Engineer: The target is pyrimidine dimer DNA glycosylase: MQIFRVHPEHEISARYLDNRRLSKQVLELYQIIRVCLAEMKLIEGNTRYLHHPIVKHVYHEGQPYIMDTFKMLEAMDKEHRRRGGKRSQNFRKDLKILENQIVQYETKFNSSPLPPIYVYGDDKLYGEEVYEAYKRLLELKWKNDTIAPRCNIIQYKRIK

The starting design is a 64-residue minibinder: SDQELKEEVLAYVADPDEPLDPQVAQHFFEFLQMFSDKGLLTPDDARQFARFRRRYERIMREAQ

This is the structural model for those sequences.
């Protein structure tokens, strides 16, 4: 489980990802938000992911960064759709349900931007160095992918 | 394309140990079932789907 943040702007981070990681990122952000809502007892759901360092970071000891995390999900989803990515109709409905729940409980959340976090292996970073660390991690993963990364942005390595 | 979408879905389910939210698991199952119905799964893909199907069924039972 990762939040691949290469830039403070969510739209730029979304454009940097290969098709597979972009599509997965939407689903992982959905799951992170639901774990946080379930831990707060605002929805029914499984909270077993809460022990994950990324989820703990978003949860922020009961003051979760839901608003910014959902904005990130929306940016990733918008880019995924722009690339012609597909979701099941049931998942589209599930995303709409999530949006409505977030609006309903908005005053219970931390409204500040999600602070950046990098977690990989034994490495954990915070602050501005996170963005370059994720760029380097993605480049390593692309080099080692068994199926070559695909995107309609062959030039995303040129996106600056 | 259907081939690119299939490759995306199979890559997502490749980690058998990562916990999945029931709604996310259902999303993957729906696409894998659609590819199976269309005859788009290779024998290796079908084995991967069979492994995921058992995991999906466990997730849905536990969510009841």
């Amino acid at each position: 489980m990762q939040i691949f943040r290469v830039h403070p702007e969510h739209e730029i981070s979304a454009r940097y990802l290969d098709n597979r990681r972009l599509s997965k990122q939407v689903l992982e952000l959905y799951q992170i938000i639901r774990v946080c809502l379930a831990e707060m007892k605002l929805i029914e759901g499984n909270t077993r992911y809460l022990h994950h360092p990324i989820v703990k970071h978003v949860y922020h000891e009961g003051q979760p960064y839901i608003m910014d995390t959902f904005k990130m999900l929306e940016a990733m989803d918008k880019e995924h759709r722009r690339r012609g990515g597909k979701r099941s109709q049931n998942f589209r409905k599930d995303l709409k349900i999530l949006e409505n729940q977030i609006v309903q409980y908005e005053t219970k959340f931390n409204s500040s931007p999600l602070p950046p976090i990098y977690v990989y292996g034994d490495d954990k970073l915070y602050g501005e160095e996170v963005y370059e660390a994720y760029k380097r991690l993605l480049e390593l993963k692309w080099k080692n992918d068994t199926i070559a990364p695909r995107c309609n942005i062959i030039q995303y390595k040129r996106i600056k | 394309s259907d081939q690119e979408l299939k490759e995306e879905v199979l890559a997502y389910v490749a980690d058998p140990d990562e916990p999945l939210d029931p709604q996310v698991a259902q999303h993957f199952f729906e696409f894998l079932q659609m590819f199976s119905d269309k005859g788009l799964l290779t024998p290796d893909d079908a084995r991967q789907f069979a492994r995921f199907r058992r995991r999906y069924e466990r997730i849905m039972r536990e969510a009841q």

How does it sit?

Analyst: Every structure and outcome here is computed, not measured in an assay. The binder's first helix lies against target Arg20, Ser23 and Arg150. The following loop reaches target Gln31, Arg34 and Tyr49, and the second helix covers target Leu27, Tyr30 and the stretch from Lys86 to Asp94.

Engineer: What does Q26R do in the second helix?

Analyst: Binder Gln26 only grazes target Asn90. The mutant is predicted to bind better and becomes the best design so far. Arg26 rests against Asn90 and forms a salt bridge with target Asp94, so both length and positive charge probably help.

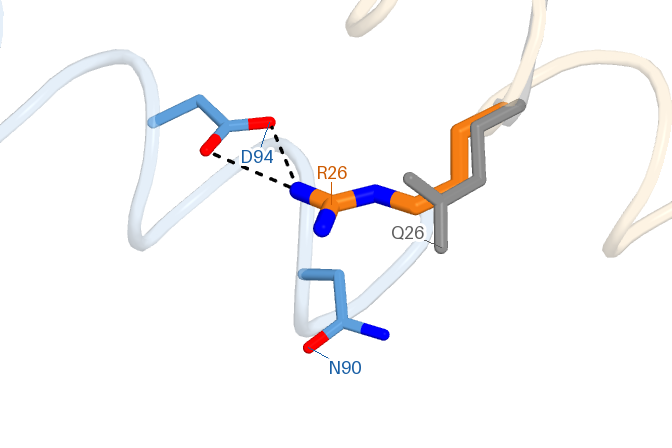
Q26R beside target Asn90 and Asp94, with the old side chain gray, the new one orange and target residues blue. Here and below, any dashes link polar atoms that lie close in one sampled model; a bond that most other predictions lack is treated as absent in the text.

Engineer: And E8I+F31G?

Analyst: Binder Glu8 hydrogen-bonds to target Ser23, while Phe31 lies across target Lys86, Arg87 and Ser88. Predicted binding is far worse, with no reliable pose. Isoleucine cannot make that hydrogen bond, and glycine removes packing and may loosen the helix; either could be responsible.

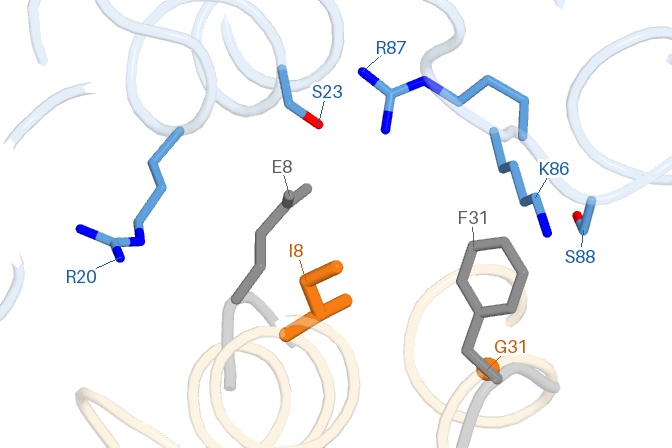
E8I+F31G laid onto the earlier pose, near target Arg20, Ser23 and Lys86 to Ser88.

Engineer: What about E8I+V24L?

Analyst: Besides Glu8, this replaces binder Val24, which nestles among target Leu27, Tyr30 and Gln31. The mutant is predicted to bind far worse and cannot be placed with confidence. Leucine may crowd that spot, but E8I appears in both mutants and could explain both losses.

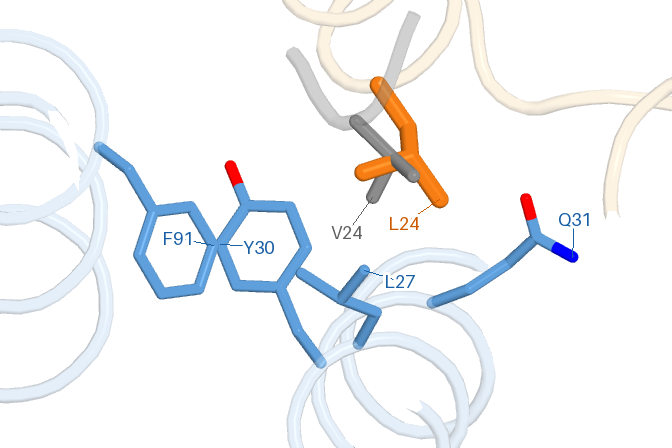
V24L among target Leu27, Tyr30, Gln31 and Phe91.

Engineer: How does D21R fare in the loop?

Analyst: Binder Asp21 makes a salt bridge with target Arg34 and a backbone hydrogen bond to target Gln31. Binding is expected to be far worse, and no dependable pose emerges. Placing one arginine against another probably turns attraction into repulsion.

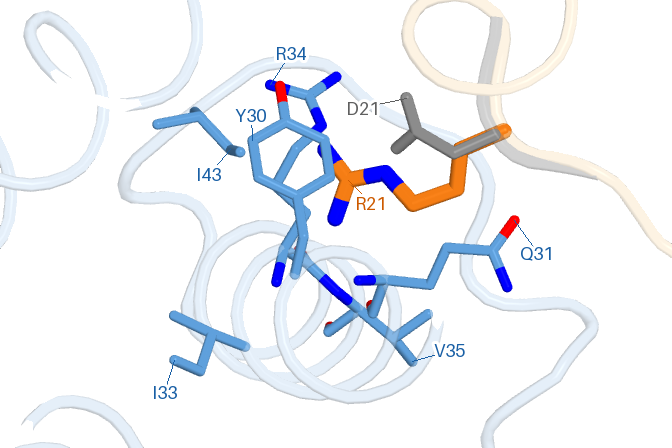
D21R laid onto the earlier pose, near target Gln31, Arg34 and Val35.

Engineer: And D21Q+F31M?

Analyst: Binder Asp21 pairs with target Arg34, and Phe31 covers target Lys86 to Ser88. This mutant is predicted to bind far better, and both swaps carry forward. Gln21 keeps the backbone bond and hydrogen-bonds to target Arg34 and the backbone of Gln31. Met31 lies against target Lys86 and Arg87, while binder Asp2 gains a salt bridge to Lys86. Glutamine's reach and methionine's flexibility may both help, but their contributions cannot be separated.

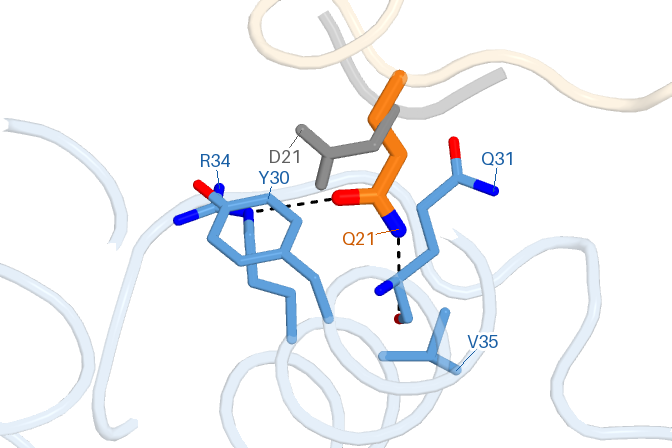
D21Q with target Tyr30, Gln31, Arg34 and Val35.

Engineer: What happens with E8S+E30D?

Analyst: Binder Glu8 now touches target Asn19 and Arg20, and Glu30 hydrogen-bonds to target Ser88 and Asn90. The pair is predicted to bind far worse. Ser8 retains only Arg20, Asp30 loses the bond to Ser88, and binder Glu7 loses its salt bridge to target Arg150. The shorter side chains probably lack the necessary reach.

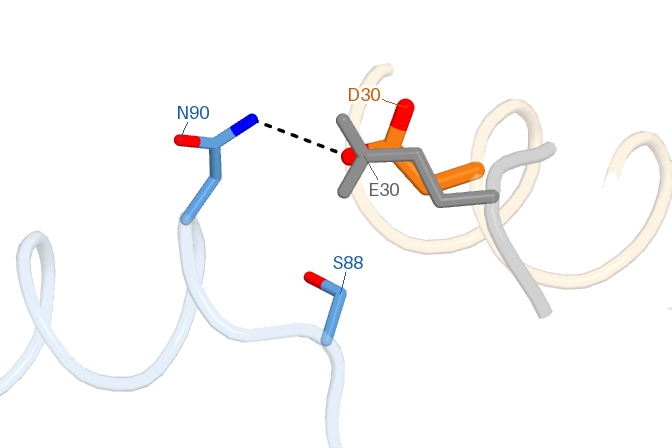
E30D beside target Ser88 and Asn90.

Engineer: How about E18R+H27Y?

Analyst: Binder Glu18 pairs with target Lys24, close to target Glu28. Binder His27 fits against target Leu27, Arg87 and Phe91, hydrogen-bonding to Arg87 and the Ser88 backbone. Modelled binding is far worse, without a trustworthy pose. Arginine may repel Lys24, or tyrosine may be too large for the histidine's place.

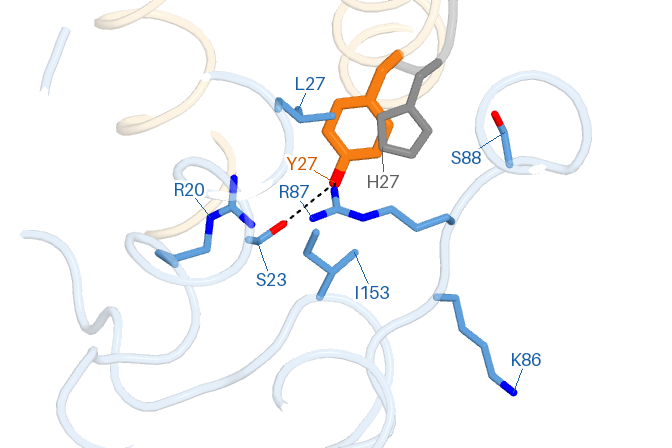
H27Y near target Leu27, Lys86, Arg87 and Ser88.

Engineer: What does F28L do?

Analyst: Binder Phe28 leans on target Leu27. The mutant is predicted to bind better, so Leu28 stays. It hardly reaches Leu27, so that contact does not explain the gain. Binder Glu8 picks up hydrogen bonds to target Ser23 and His80, suggesting that a smaller side chain lets the helices settle differently.

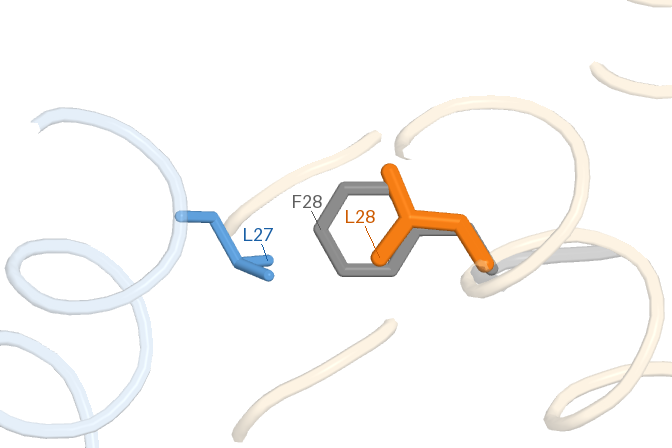
F28L beside target Leu27.

Engineer: And E8D+R26E?

Analyst: Binder Glu8 contacts target Asn19, Arg20, Ser23 and His80, while Arg26 pairs with target Asp94. Binding is predicted to be worse. Asp8 keeps Arg20 and finds a salt bridge to target Arg150 but loses its other partners. Glu26 puts negative charge beside Asp94, a plausible cost, though neither swap is isolated.

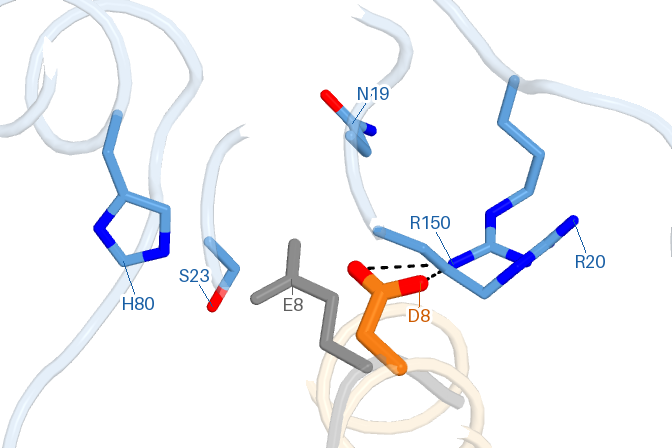
E8D with target Asn19, Arg20, Ser23, His80 and Arg150.

Engineer: What about D17E?

Analyst: Binder Asp17 sits in the loop with no lasting target contact. Predicted binding is essentially unchanged, and Asp17 stays. Glutamate finds no partner either, which probably explains why the extra length matters so little.

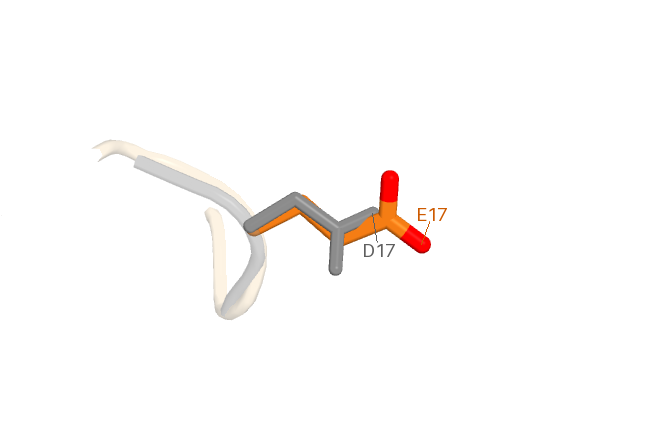
D17E, with no target residue near enough to draw.

Engineer: How does Y12D+M31Y fare?

Analyst: Binder Tyr12 covers target Lys24 and Leu27, and Met31 meets target Lys86 and Arg87. The mutant is expected to bind far worse. Asp12 merely brushes its neighbors, while Tyr31 leaves Lys86 and hydrogen-bonds to the target backbone at Arg87 and Ser88. Those bonds apparently cannot offset the lost packing.

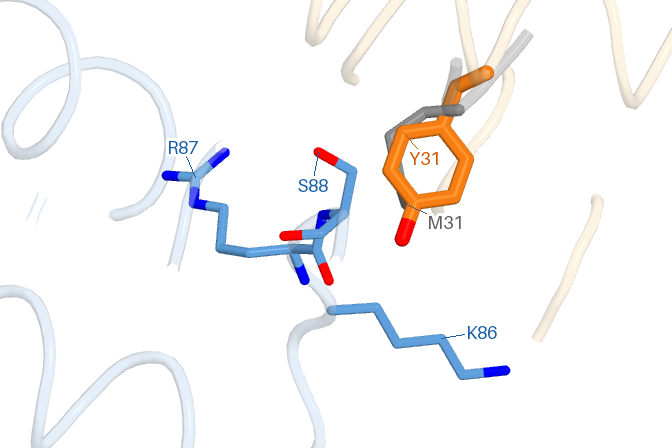
M31Y against target Lys86, Arg87 and Ser88.

Engineer: And E7D+H27E?

Analyst: Binder Glu7 forms a salt bridge with target Arg150; His27 touches target Leu27 and Phe91 and hydrogen-bonds to Arg87 and Ser88. The prediction is far worse binding. Asp7 trades its bridge for contact with target Ile147. Glu27 still bonds to Ser88 but loses Leu27 and the bond to Arg87. Shorter reach and the missing ring may both count.

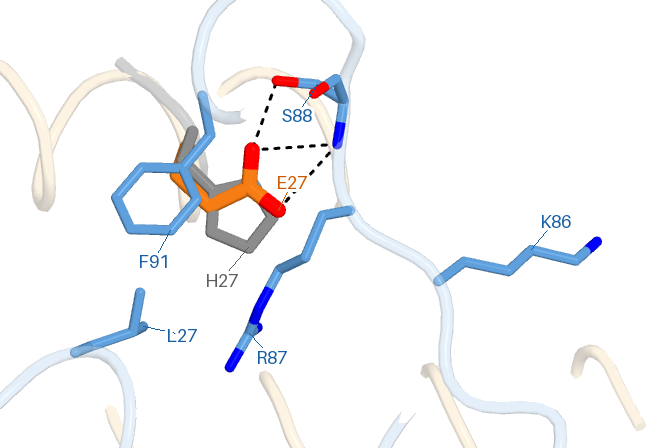
H27E among target Leu27, Arg87, Ser88 and Phe91.

Engineer: What happens with E7L+E8K?

Analyst: Binder Glu7 pairs with target Arg150, and Glu8 hydrogen-bonds to target Ser23 and His80. This mutant is predicted to bind worse. Those bonds disappear: Leu7 skims target Ile147, and Lys8 only rests against target Asn19 and Arg20. Removing two acids probably suits this arginine-rich patch poorly.

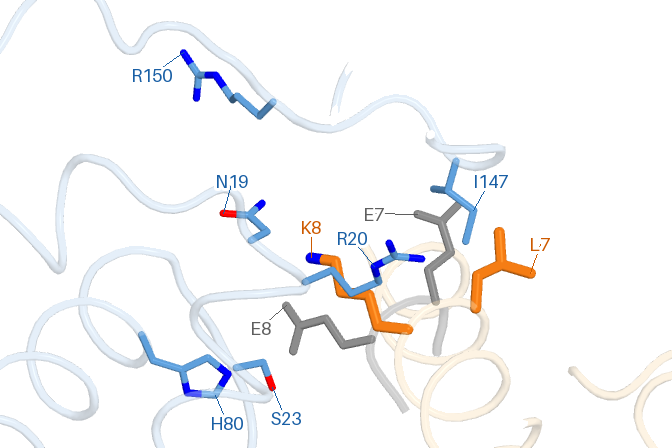
E7L+E8K near target Asn19, Arg20, Ile147 and Arg150.

Engineer: What does Y12W do?

Analyst: Binder Tyr12 lies over target Lys24 and Leu27. With tryptophan, predicted binding is worse. Trp12 keeps both neighbors and adds target Glu28, so the contacts do not explain the loss. The larger ring may simply fit less comfortably.

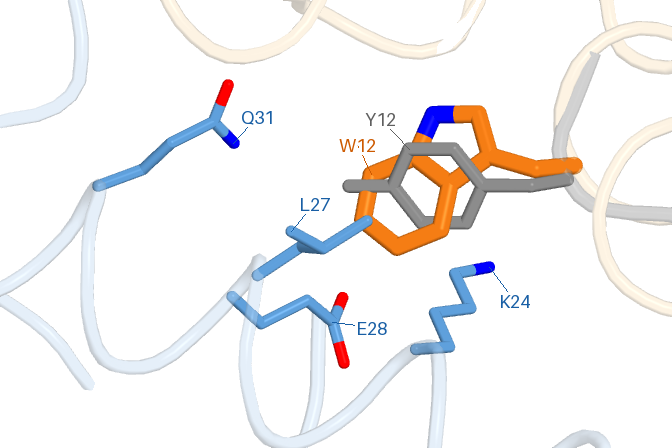
Y12W with target Lys24, Leu27, Glu28 and Gln31.

Engineer: And E4T+P16W?

Analyst: Binder Glu4 has a salt bridge to target Arg150, while Pro16 has no stable target contact. The mutant is predicted to bind better and becomes the best design so far. Thr4 still touches Arg150 without the bridge, and Trp16 spreads over target Lys24, Leu27 and Glu28. That added packing could explain the gain, though this pair alone cannot assign credit.

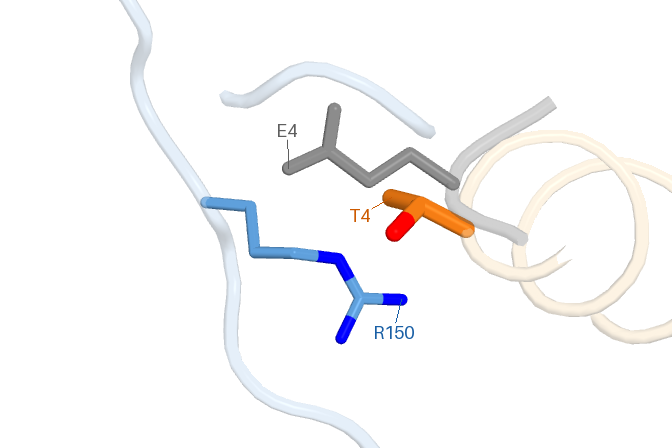
E4T beside target Arg150.

Engineer: How about W16S+Q21D?

Analyst: Binder Trp16 covers that patch, and Gln21 hydrogen-bonds to target Gln31, Arg34 and Asn46. Computed binding is far worse, and the pose changes. Ser16 has no steady partner, while binder Asp21 pairs with the target's Arg21 and Lys141. Changing both loop residues probably undermines the earlier placement, and new salt bridges do not compensate.

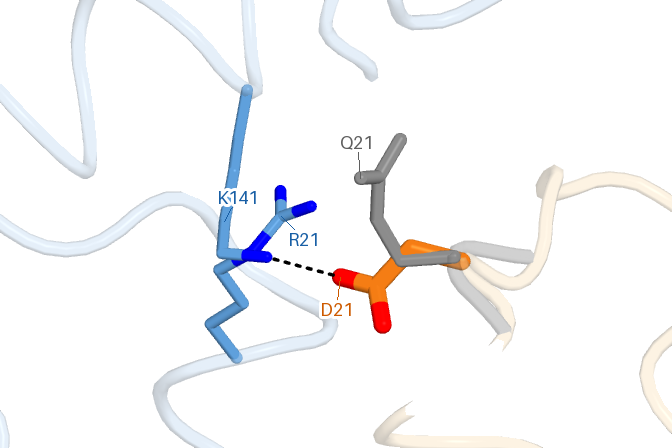
Q21D near target Arg21 and Lys141, with the old binder laid onto the new pose.

Engineer: What does W16P do by itself?

Analyst: It replaces the binder ring resting on target Lys24, Leu27 and Glu28. The mutant is predicted to bind worse. Pro16 makes no lasting contact, and because Thr4 remains, this isolates a benefit from tryptophan, most likely through its packing.

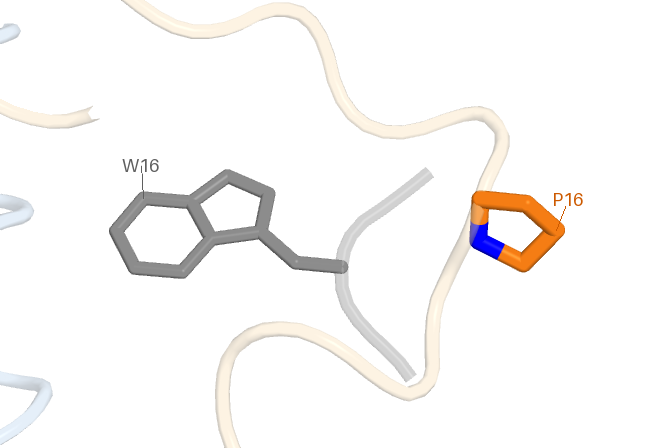
W16P, with the old binder laid onto the new pose and no target residue near enough to draw.

Engineer: And E18M?

Analyst: Binder Glu18 now hydrogen-bonds to the backbone of target Met1 and touches target Tyr49. The mutant is predicted to bind about as well, so Glu18 stays. Met18 lies against target Met1, Glu28 and Tyr49, but binder Gln21 and Gln23 each lose a hydrogen bond. Gains and losses may cancel.

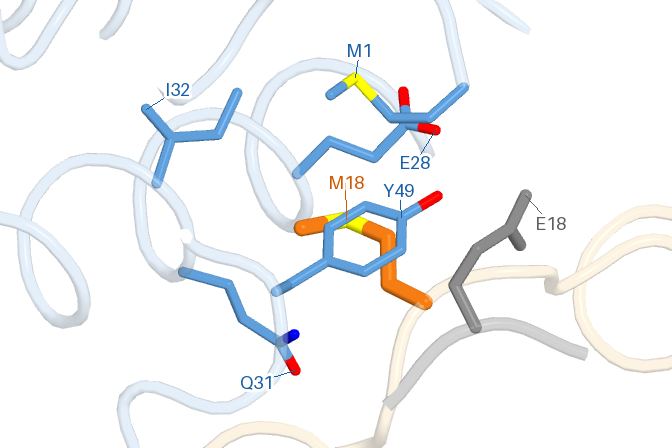
E18M near target Met1, Glu28 and Tyr49.

Engineer: What about V24F?

Analyst: Binder Val24 is tucked among target Leu27, Tyr30 and Gln31. Predicted binding is far worse, with no convincing pose. A phenyl ring is probably too bulky for this space.

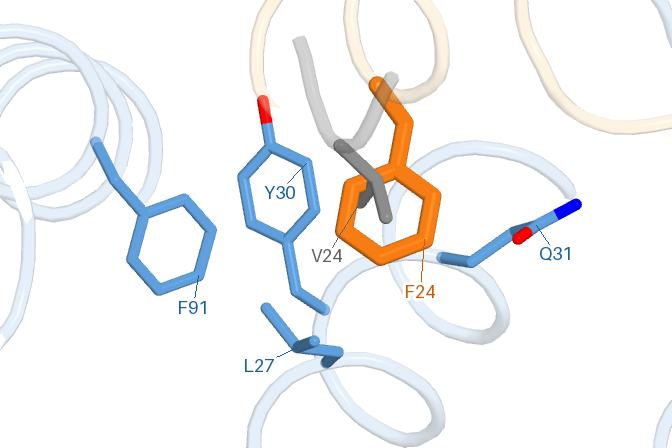
V24F among target Leu27, Tyr30, Gln31 and Phe91.

Engineer: Which design comes out best overall?

Analyst: The one carrying E4T+P16W+D21Q+Q26R+F28L+F31M, which has a confidently modelled interface and is predicted to bind far better than the start: SDQTLKEEVLAYVADWDEPLQPQVARHLFEMLQMFSDKGLLTPDDARQFARFRRRYERIMREAQ

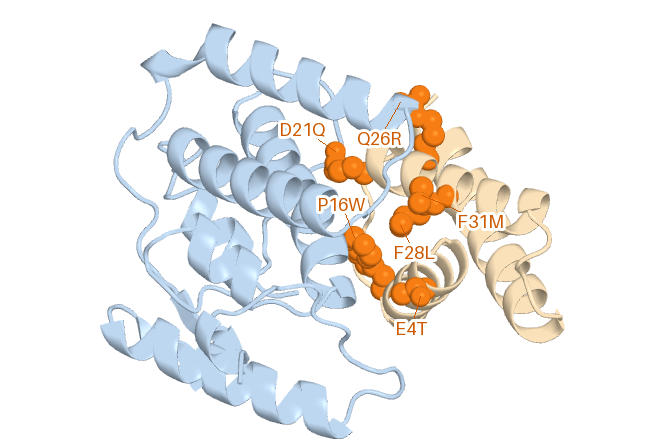
The final complex, with the target pale blue, the binder pale orange and side chains that differ from the start as orange spheres.

Engineer: So what does this target want from a binder?

Analyst: The predictions favor well-fitted packing around target Leu27: on the binder, a small valine at 24, leucine over phenylalanine at 28, tyrosine over tryptophan at 12, and tryptophan at loop position 16.

Around that center, they favor long polar side chains. Binder Arg26 pairs with target Asp94. On evidence from paired swaps, and so less certainly, binder Glu7 and Glu8 suit target Arg150 and Arg20, Gln21 suits target Gln31 and Arg34, and His27, Glu30 and Met31 suit the target's Lys86 to Phe91 stretch. Binder positions 17 and 18 tolerate D17E and E18M.

They argue against a bulky ring at 24, positive charge facing target Arg34, negative charge facing target Asp94, and shortening the glutamates at 7, 8 and 30.